The target is a bacterial protein containing a DUF2283 domain. Its binding site spans several strands and their neighbouring loops, where hydrophobic side chains lie among numerous acidic ones.

Target sequence: MAMQLNKQMIQACLGLSSELTKLPITHVRADYDKEADVLYLSFRKPQNATKTIESDDDILIRTDGDEIVGLTVLNAGSR

The starting design is a helical minibinder of 77 residues: SDPALEAVKRVLARFNVYAASGEVSREVYGEFLREAAEVRELGRRLPLSSRRNAELFDRLFGRLMDALERFAREHLN

Predicted complex (target, then binder):
């Protein structure tokens, strides 16, 4: 039972790693607010974003010039 | 969907992003206070679609007000 749960998490993380390694980033921090269903992603430490762009009602894009340095995803678990 | 519930989630997320930025501005803080007041009025005016969503709105709004108060206490005294 515990080994099966760990396998599911590992498989999910392997899928995540496959996608992350395609991006031009070397840092990822993810914080999930389960009650609000908001996922906060940061791709640089420190983030130092200079602008926030609302691409639609559910996504906030954090930028520094042309670089995307973070992403805030509303309703992340229900998408 | 419940407009007030979506509004409180958005303002809470935007404030959390701002508060984490390291920036401290009385003007920006005042704008967030006005947004919170608008969200509260929206929740009062438009019935939430369920008791569960009404309770969730109250909890998230409470979290927003707590975050605003903490920021002011820590940075704007």
């Amino acid at each position: 039972m515990a080994m099966q749960l760990n396998k599911q998490m590992i498989q999910a993380c392997l899928g995540l790693s496959s996608e992350l390694t395609k991006l031009p980033i070397t840092h990822v921090r993810a914080d999930y607010d389960k009650e609000a269903d908001v996922l906060y992603l940061s791709f640089r430490k420190p983030q130092n974003a200079t602008k926030t762009i609302e691409s639609d009602d559910d996504i906030l894009i954090r930028t520094d010039g042309d670089e995307i340095v973070g992403l805030t995803v509303l309703n992340a678990g229900s998408r | 969907s419940d407009p007030a519930l979506e509004a409180v989630k958005r303002v809470l997320a935007r404030f959390n992003v701002y508060a984490a930025s390291g920036e401290v501005s009385r003007e920006v803080y005042g704008e967030f206070l006005r947004e919170a007041a608008e969200v509260r009025e929206l929740g009062r005016r438009l019935p939430l679609s369920s008791r569960r969503n009404a309770e969730l709105f109250d909890r998230l709004f409470g979290r927003l007000m707590d975050a605003l108060e903490r920021f002011a206490r820590e940075h704007l005294n």

The binder's first helix lies against target Val38, Tyr40, Leu60 and Leu74, while its third meets target Asp33, Glu35 and Ala36. Each step alters the parent sequence, the best design so far, and only an improvement is carried forward. All structures and binding changes are computed, not measured.

## Step 1: Position 9

The first replacement is lysine 9 to glutamine. In the first helix, Lys9 rests against target Ala36 and hydrogen-bonds to target Asn75. The predicted effect on binding is to reduce it sharply. No reliable arrangement of the complex emerges. Glutamine can still form hydrogen bonds, so lysine's reach or charge may be what matters.

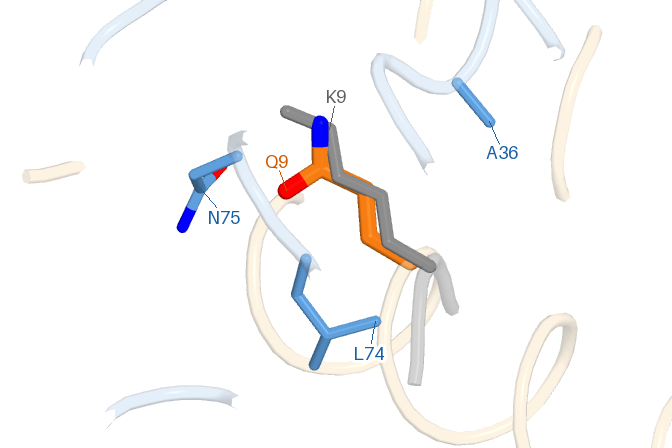
Lysine 9 to glutamine, with the old side chain gray, the new one orange, and target Ala36, Leu74 and Asn75 blue. The close-ups each come from a single predicted structure, whose polar contacts are dashed; the text goes by what most predictions agree on, which may be fewer bonds.

## Step 2: Position 10

Changing arginine 10 to lysine alters a residue that forms a salt bridge with target Glu54 and touches target Leu74. The variant is expected to bind about as strongly as the parent sequence. Lysine keeps both contacts, suggesting that either long, positive side chain serves. Arg10 stays.

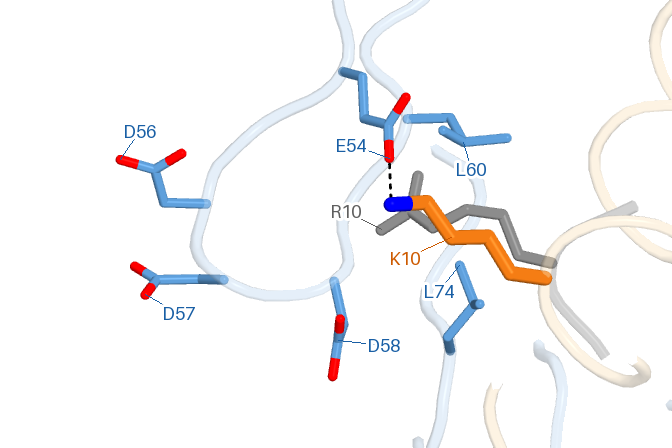
Arginine 10 to lysine, near target Glu54, Asp56, Asp57 and Leu74.

## Step 3: Positions 12, 14 and 60

This step combines leucine 12 to proline, arginine 14 to tyrosine and leucine 60 to phenylalanine. Leu12 grazes target Tyr40, and Arg14 pairs with target Glu54 and lies against target Leu60. The binder's own Leu60 meets target Glu35 and Ala36.

With these in place, the binder is predicted to fall far short of the parent sequence. Its placement becomes uncertain. Proline may disrupt the helix and tyrosine cannot form a salt bridge, but the effects cannot be separated.

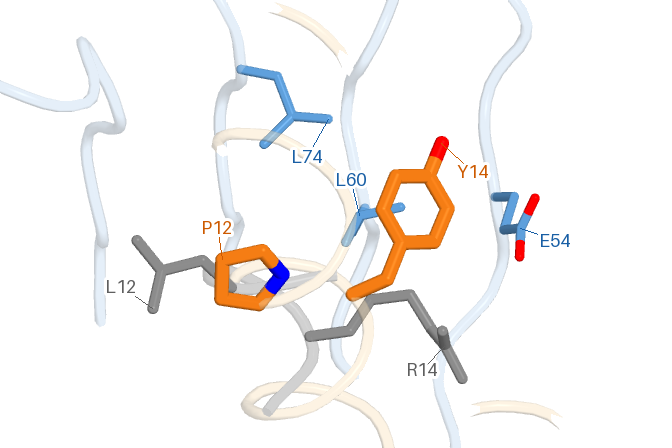
Arginine 14 to tyrosine and leucine 12 to proline, with target Glu54, Leu60 and Leu74.

## Step 4: Position 12

Leucine 12 to asparagine puts a polar group where the binder only brushes target Tyr40. If it goes ahead, the parent sequence is expected to remain the better binder. Asn12 makes no lasting target contact, and binder Ala13 loses its packing against target Val38. Leucine may help seat this part of the helix.

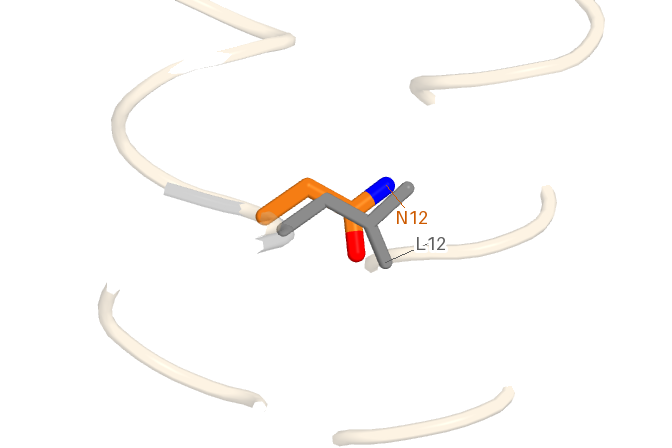
Leucine 12 to asparagine, with no target residue near enough to draw.

## Step 5: Positions 6, 9 and 10

The replacements are glutamate 6 to aspartate, lysine 9 to leucine and arginine 10 to phenylalanine. Glu6 sits near the like charge of target Asp58 and, along with Lys9, hydrogen-bonds to target Asn75. Arg10 pairs with target Glu54.

Carrying all three, the binder forms a far weaker predicted interaction than the parent sequence. No dependable complex results. Removing two positive charges beside an acidic surface is a plausible cause, though neither is isolated.

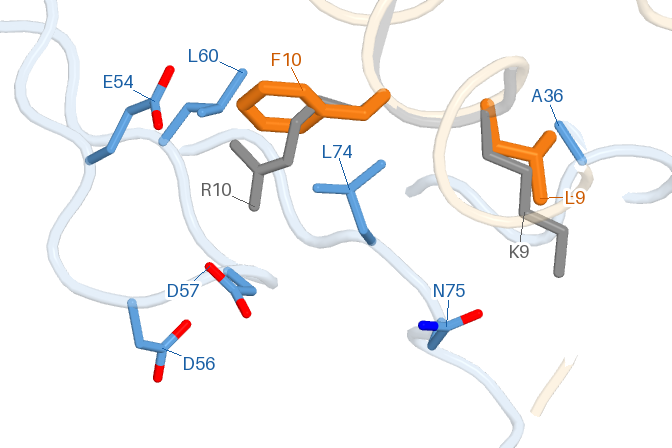
Arginine 10 to phenylalanine and lysine 9 to leucine, overlaid on the parent's pose near target Ala36, Glu54, Leu74 and Asn75.

## Step 6: Position 60

Leucine 60 to valine shortens the third-helix side chain resting on target Glu35 and Ala36. Were the binder to adopt it, the computed result would be a large loss of binding. The binder has no well-defined position. Valine may fail to reach the loop, and it also suits helices less well.

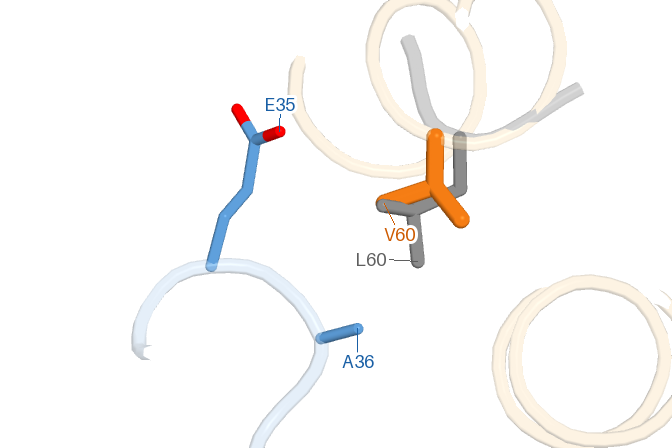
Leucine 60 to valine, beside target Glu35 and Ala36.

## Step 7: Position 9

Lysine 9 to phenylalanine revisits the contact with target Ala36 and Asn75. What this does to modelled binding is weaken it greatly. The new contacts cannot be assigned. Since neither an amide nor an aromatic ring substitutes, the position seems to favor a flexible, positive side chain.

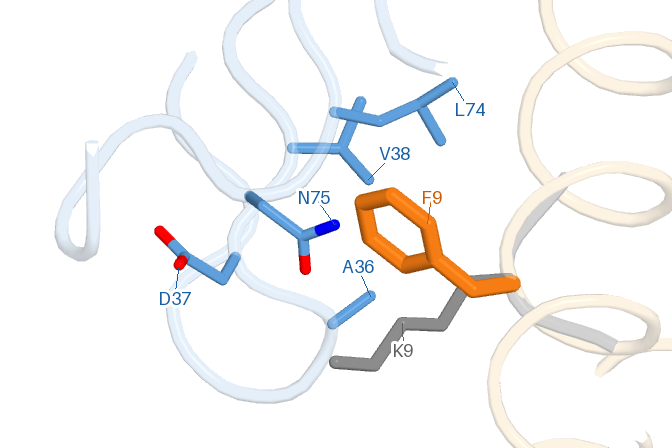
Lysine 9 to phenylalanine, overlaid on the parent's pose near target Ala36, Asp37, Val38 and Asn75.

## Step 8: Positions 6, 60 and 63

Glutamate 6 to methionine joins leucine 60 to glutamine and arginine 63 to phenylalanine. Glu6 bonds to target Asn75, binder Leu60 touches target Glu35 and Ala36, and Arg63 forms salt bridges with target Asp33 and Glu35.

The variant is predicted to bind much less strongly. Its bound geometry is unresolved, and losses of hydrogen bonding, nonpolar packing or charge pairing could all contribute.

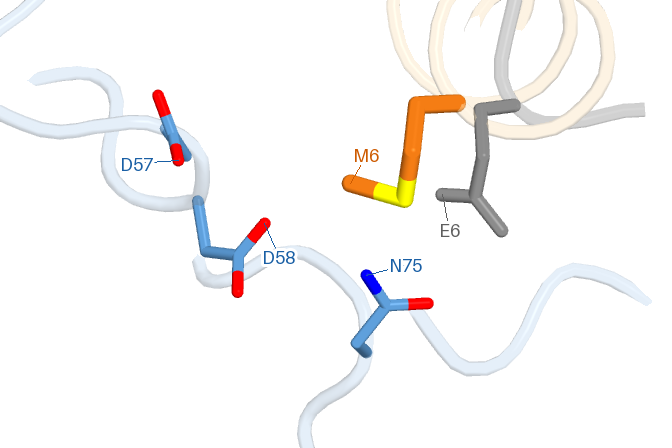
Glutamate 6 to methionine, near target Asp57, Asp58 and Asn75.

## Step 9: Position 63

Arginine 63 to phenylalanine now comes alone, replacing the partner of target Asp33 and Glu35. With it in place, the binder appears in the prediction to underperform the parent sequence badly. No convincing complex forms, probably because a neutral ring cannot complement these carboxylates.

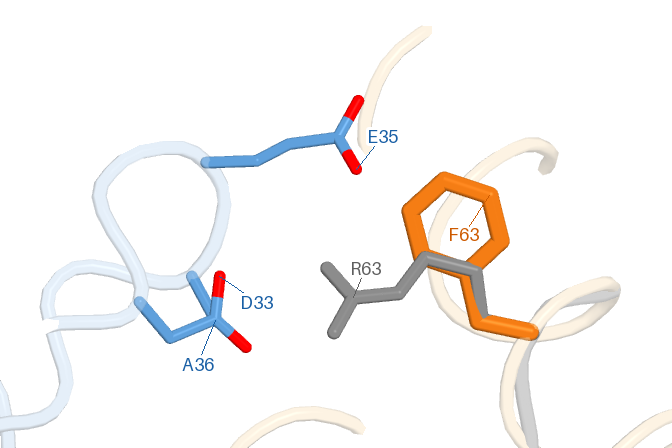
Arginine 63 to phenylalanine, overlaid on the parent's pose beside target Asp33, Glu35 and Ala36.

## Step 10: Position 63

Arginine 63 to methionine offers the same target acids a flexible, uncharged neighbour. If it is made, the parent sequence will be the better predicted binder by far. Placement is again uncertain. Ring bulk therefore seems a less likely explanation for the previous result than the loss of arginine's charged tip.

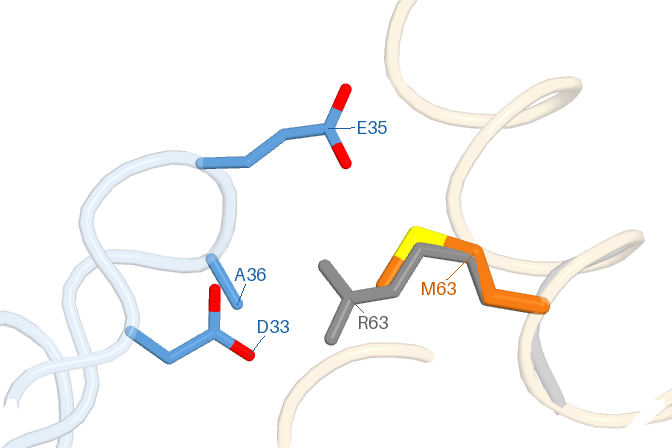
Arginine 63 to methionine, overlaid on the parent's pose beside target Asp33, Glu35 and Ala36.

## Step 11: Position 59

Arginine 59 to tyrosine replaces another third-helix residue that pairs with target Glu35. Carrying it, the binder forms a stronger modelled interaction, and this variant becomes the parent sequence.

Tyr59 lies against target Glu35. Elsewhere, the backbone of binder Val17 gains a hydrogen bond to target Arg62, while binder Tyr18 meets target Thr52 and bonds to target Glu54. Binder Glu6 loses its bond to target Asn75, Asn16 its packing against target Tyr40, and Arg63 its bridge to target Glu35. The benefit may come from a resettling of the whole interface.

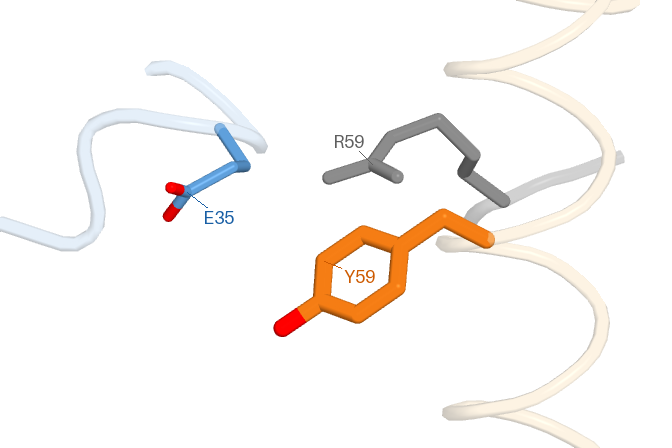
Arginine 59 to tyrosine, beside target Glu35.

## Step 12: Position 17

Valine 17 to leucine enlarges a first-helix side chain nestled against target Tyr40, Arg62 and Thr72. Were the binder to take it on, the predicted result would be a large loss of binding.

Leu17 keeps those contacts and also reaches target Thr52 and Leu60. However, binder Asn16 loses its hydrogen bond to target Tyr40, and binder Glu23 its packing against target Thr52. In this sequence, the extra bulk may displace neighbouring contacts.

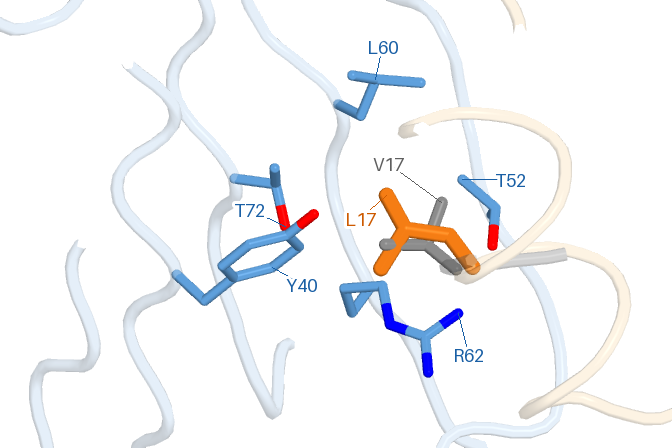
Valine 17 to leucine, among target Tyr40, Thr52, Leu60, Arg62 and Thr72.

## Step 13: Positions 18, 21 and 23

This step changes tyrosine 18 to lysine, serine 21 to threonine and glutamate 23 to histidine. Tyr18 contacts target Thr52 and Glu54, and Ser21 touches target Thr50 and bonds to target Arg62. Glu23, in the following loop, lies along target Thr50 to Thr52 and hydrogen-bonds to the last.

Their combined effect on computed binding is to reduce it severely. No trustworthy structure identifies the cause, though all three disturb hydrogen-bonding residues.

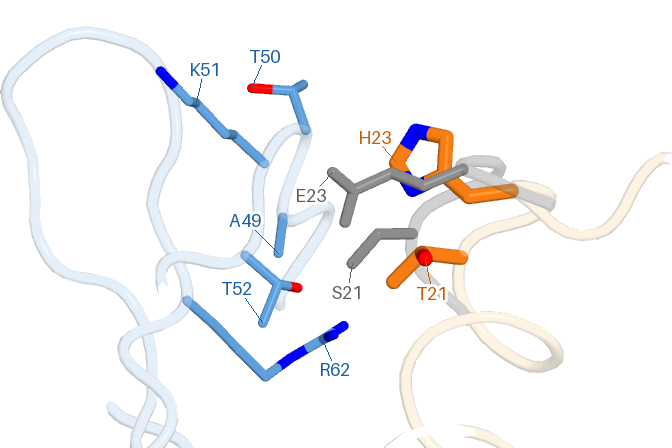
Glutamate 23 to histidine and serine 21 to threonine, near target Thr50, Lys51, Thr52 and Arg62.

## Step 14: Position 70

Arginine 70 to glutamate reverses a third-helix charge that has no persistent target contact. The variant is expected to bind far less strongly. Its position is unresolved, and direct contacts do not explain the loss. Repulsion from the acidic target or a less stable binder fold might.

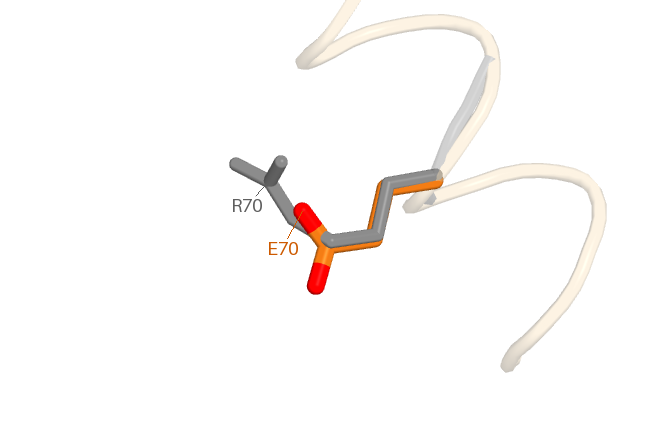
Arginine 70 to glutamate, overlaid on the parent's pose with no target residue nearby.

## Step 15: Positions 6, 27 and 59

The replacements are glutamate 6 to glutamine, glutamate 27 to arginine and tyrosine 59 back to arginine. Glu6 now only skims target Asn75, Glu27 in the second helix has no steady target partner, and Tyr59 rests on target Glu35. With these in place, the binder is predicted to outbind the parent sequence, and all three are kept.

Gln6 hydrogen-bonds to target Asn75, Arg59 and Arg63 regain their bridges to target Glu35, and Arg27 stays out of steady contact. Binder Val17 reaches target Leu60, while binder Ser21 and Glu23 lose some packing. A more positive binder may suit the acidic site, but no single replacement can be credited.

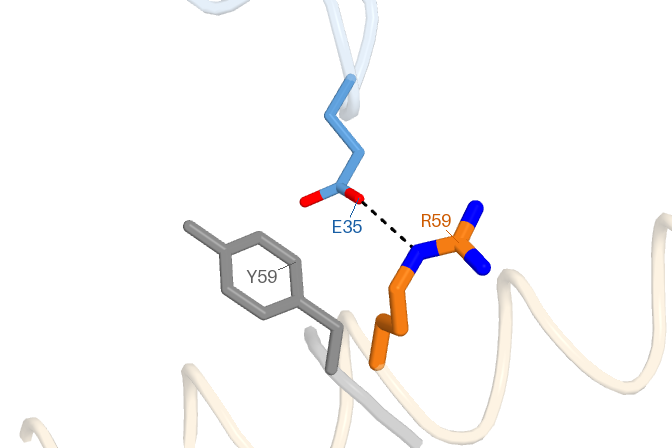
Tyrosine 59 to arginine, beside target Glu35.

## Step 16: Position 39

Valine 39 to alanine trims a second-helix residue with no regular target contact. If it goes ahead, the parent sequence will be roughly matched in predicted binding. Ala39 likewise stays clear of the target, which may explain the indifference, although binder Arg59 adds packing against target Glu35. Val39 stays.

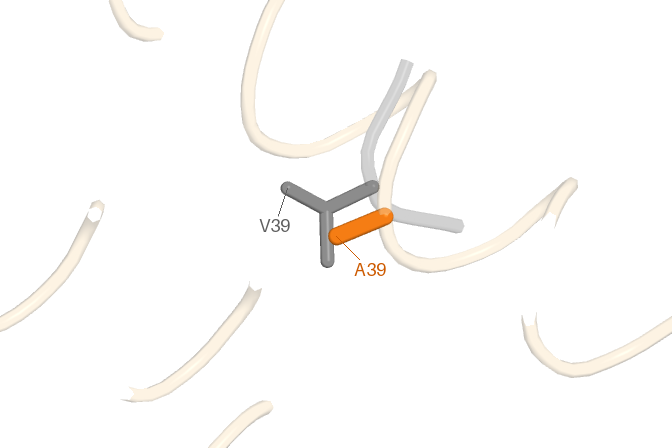
Valine 39 to alanine, with no target residue near enough to draw.

## Step 17: Position 17

Valine 17 to leucine returns in the current parent sequence, where valine touches target Tyr40, Leu60, Arg62 and Thr72. Carrying it, the binder forms a stronger predicted interaction, and the replacement is kept.

Leu17 settles against target Leu60 and Arg62. Binder Lys9 gains a hydrogen bond to target Asn75, and Arg10 bonds to the backbone of target Glu54 and Asp56. Lost are the contacts of binder Lys9 with target Ala36 and Ala13 with target Leu74, and the bond from Glu23 to target Thr52. The contrast with step 12 suggests that the changes at positions 6, 27 and 59 let the helix accommodate leucine differently.

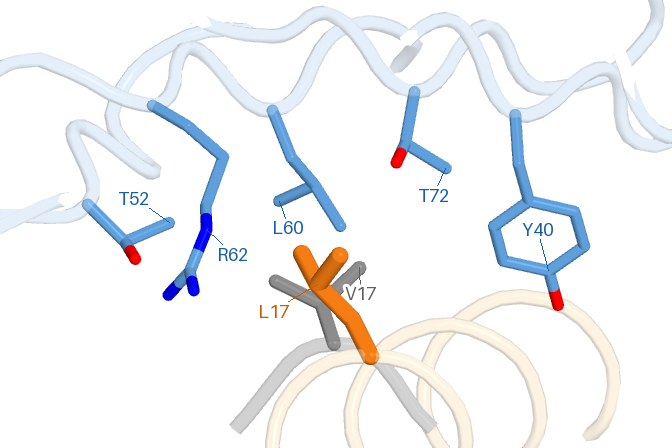
Valine 17 to leucine, with target Tyr40, Thr52, Leu60, Arg62 and Thr72.

## The resulting design

The best design overall is: SDPALQAVKRVLARFNLYAASGEVSRRVYGEFLREAAEVRELGRRLPLSSRRNAELFDRLFGRLMDALERFAREHLN

It differs from the start by Gln6, Leu17 and Arg27, and is predicted to bind far better.

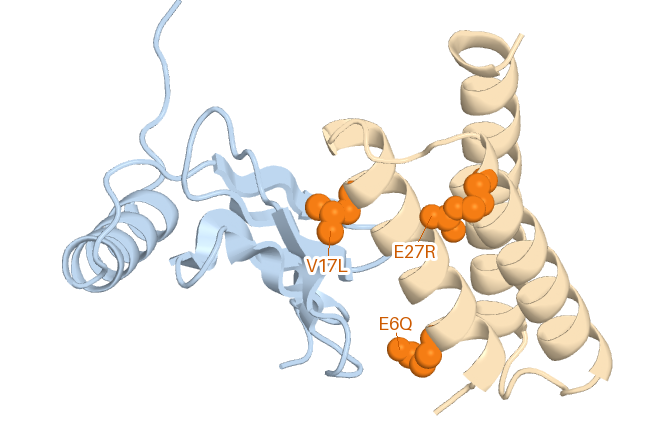
The final complex, with the target pale blue, the binder pale orange and the side chains that differ from the start as orange spheres.

The predictions favor a binder that brings long, positive side chains to this acidic site. On the first helix, they favor Lys9 near target Asn75 and arginine or lysine at position 10, with Arg14 retained opposite target Glu54. On the third, they favor Arg63 beside target Asp33 and Glu35, and leucine over valine at position 60. Position 59 accepts arginine or tyrosine.

Binder Ala13 and a nonpolar residue at position 17 cover the target's strands, with the preferred size at 17 depending on the rest of the sequence. Gln6, Asn16, Tyr18, Ser21 and Glu23 supply polar contacts, though none is tested alone. The predictions discourage uncharged replacements at 9 or 63, asparagine at 12 and glutamate at 70, even though the last two positions have little or no direct contact with the target.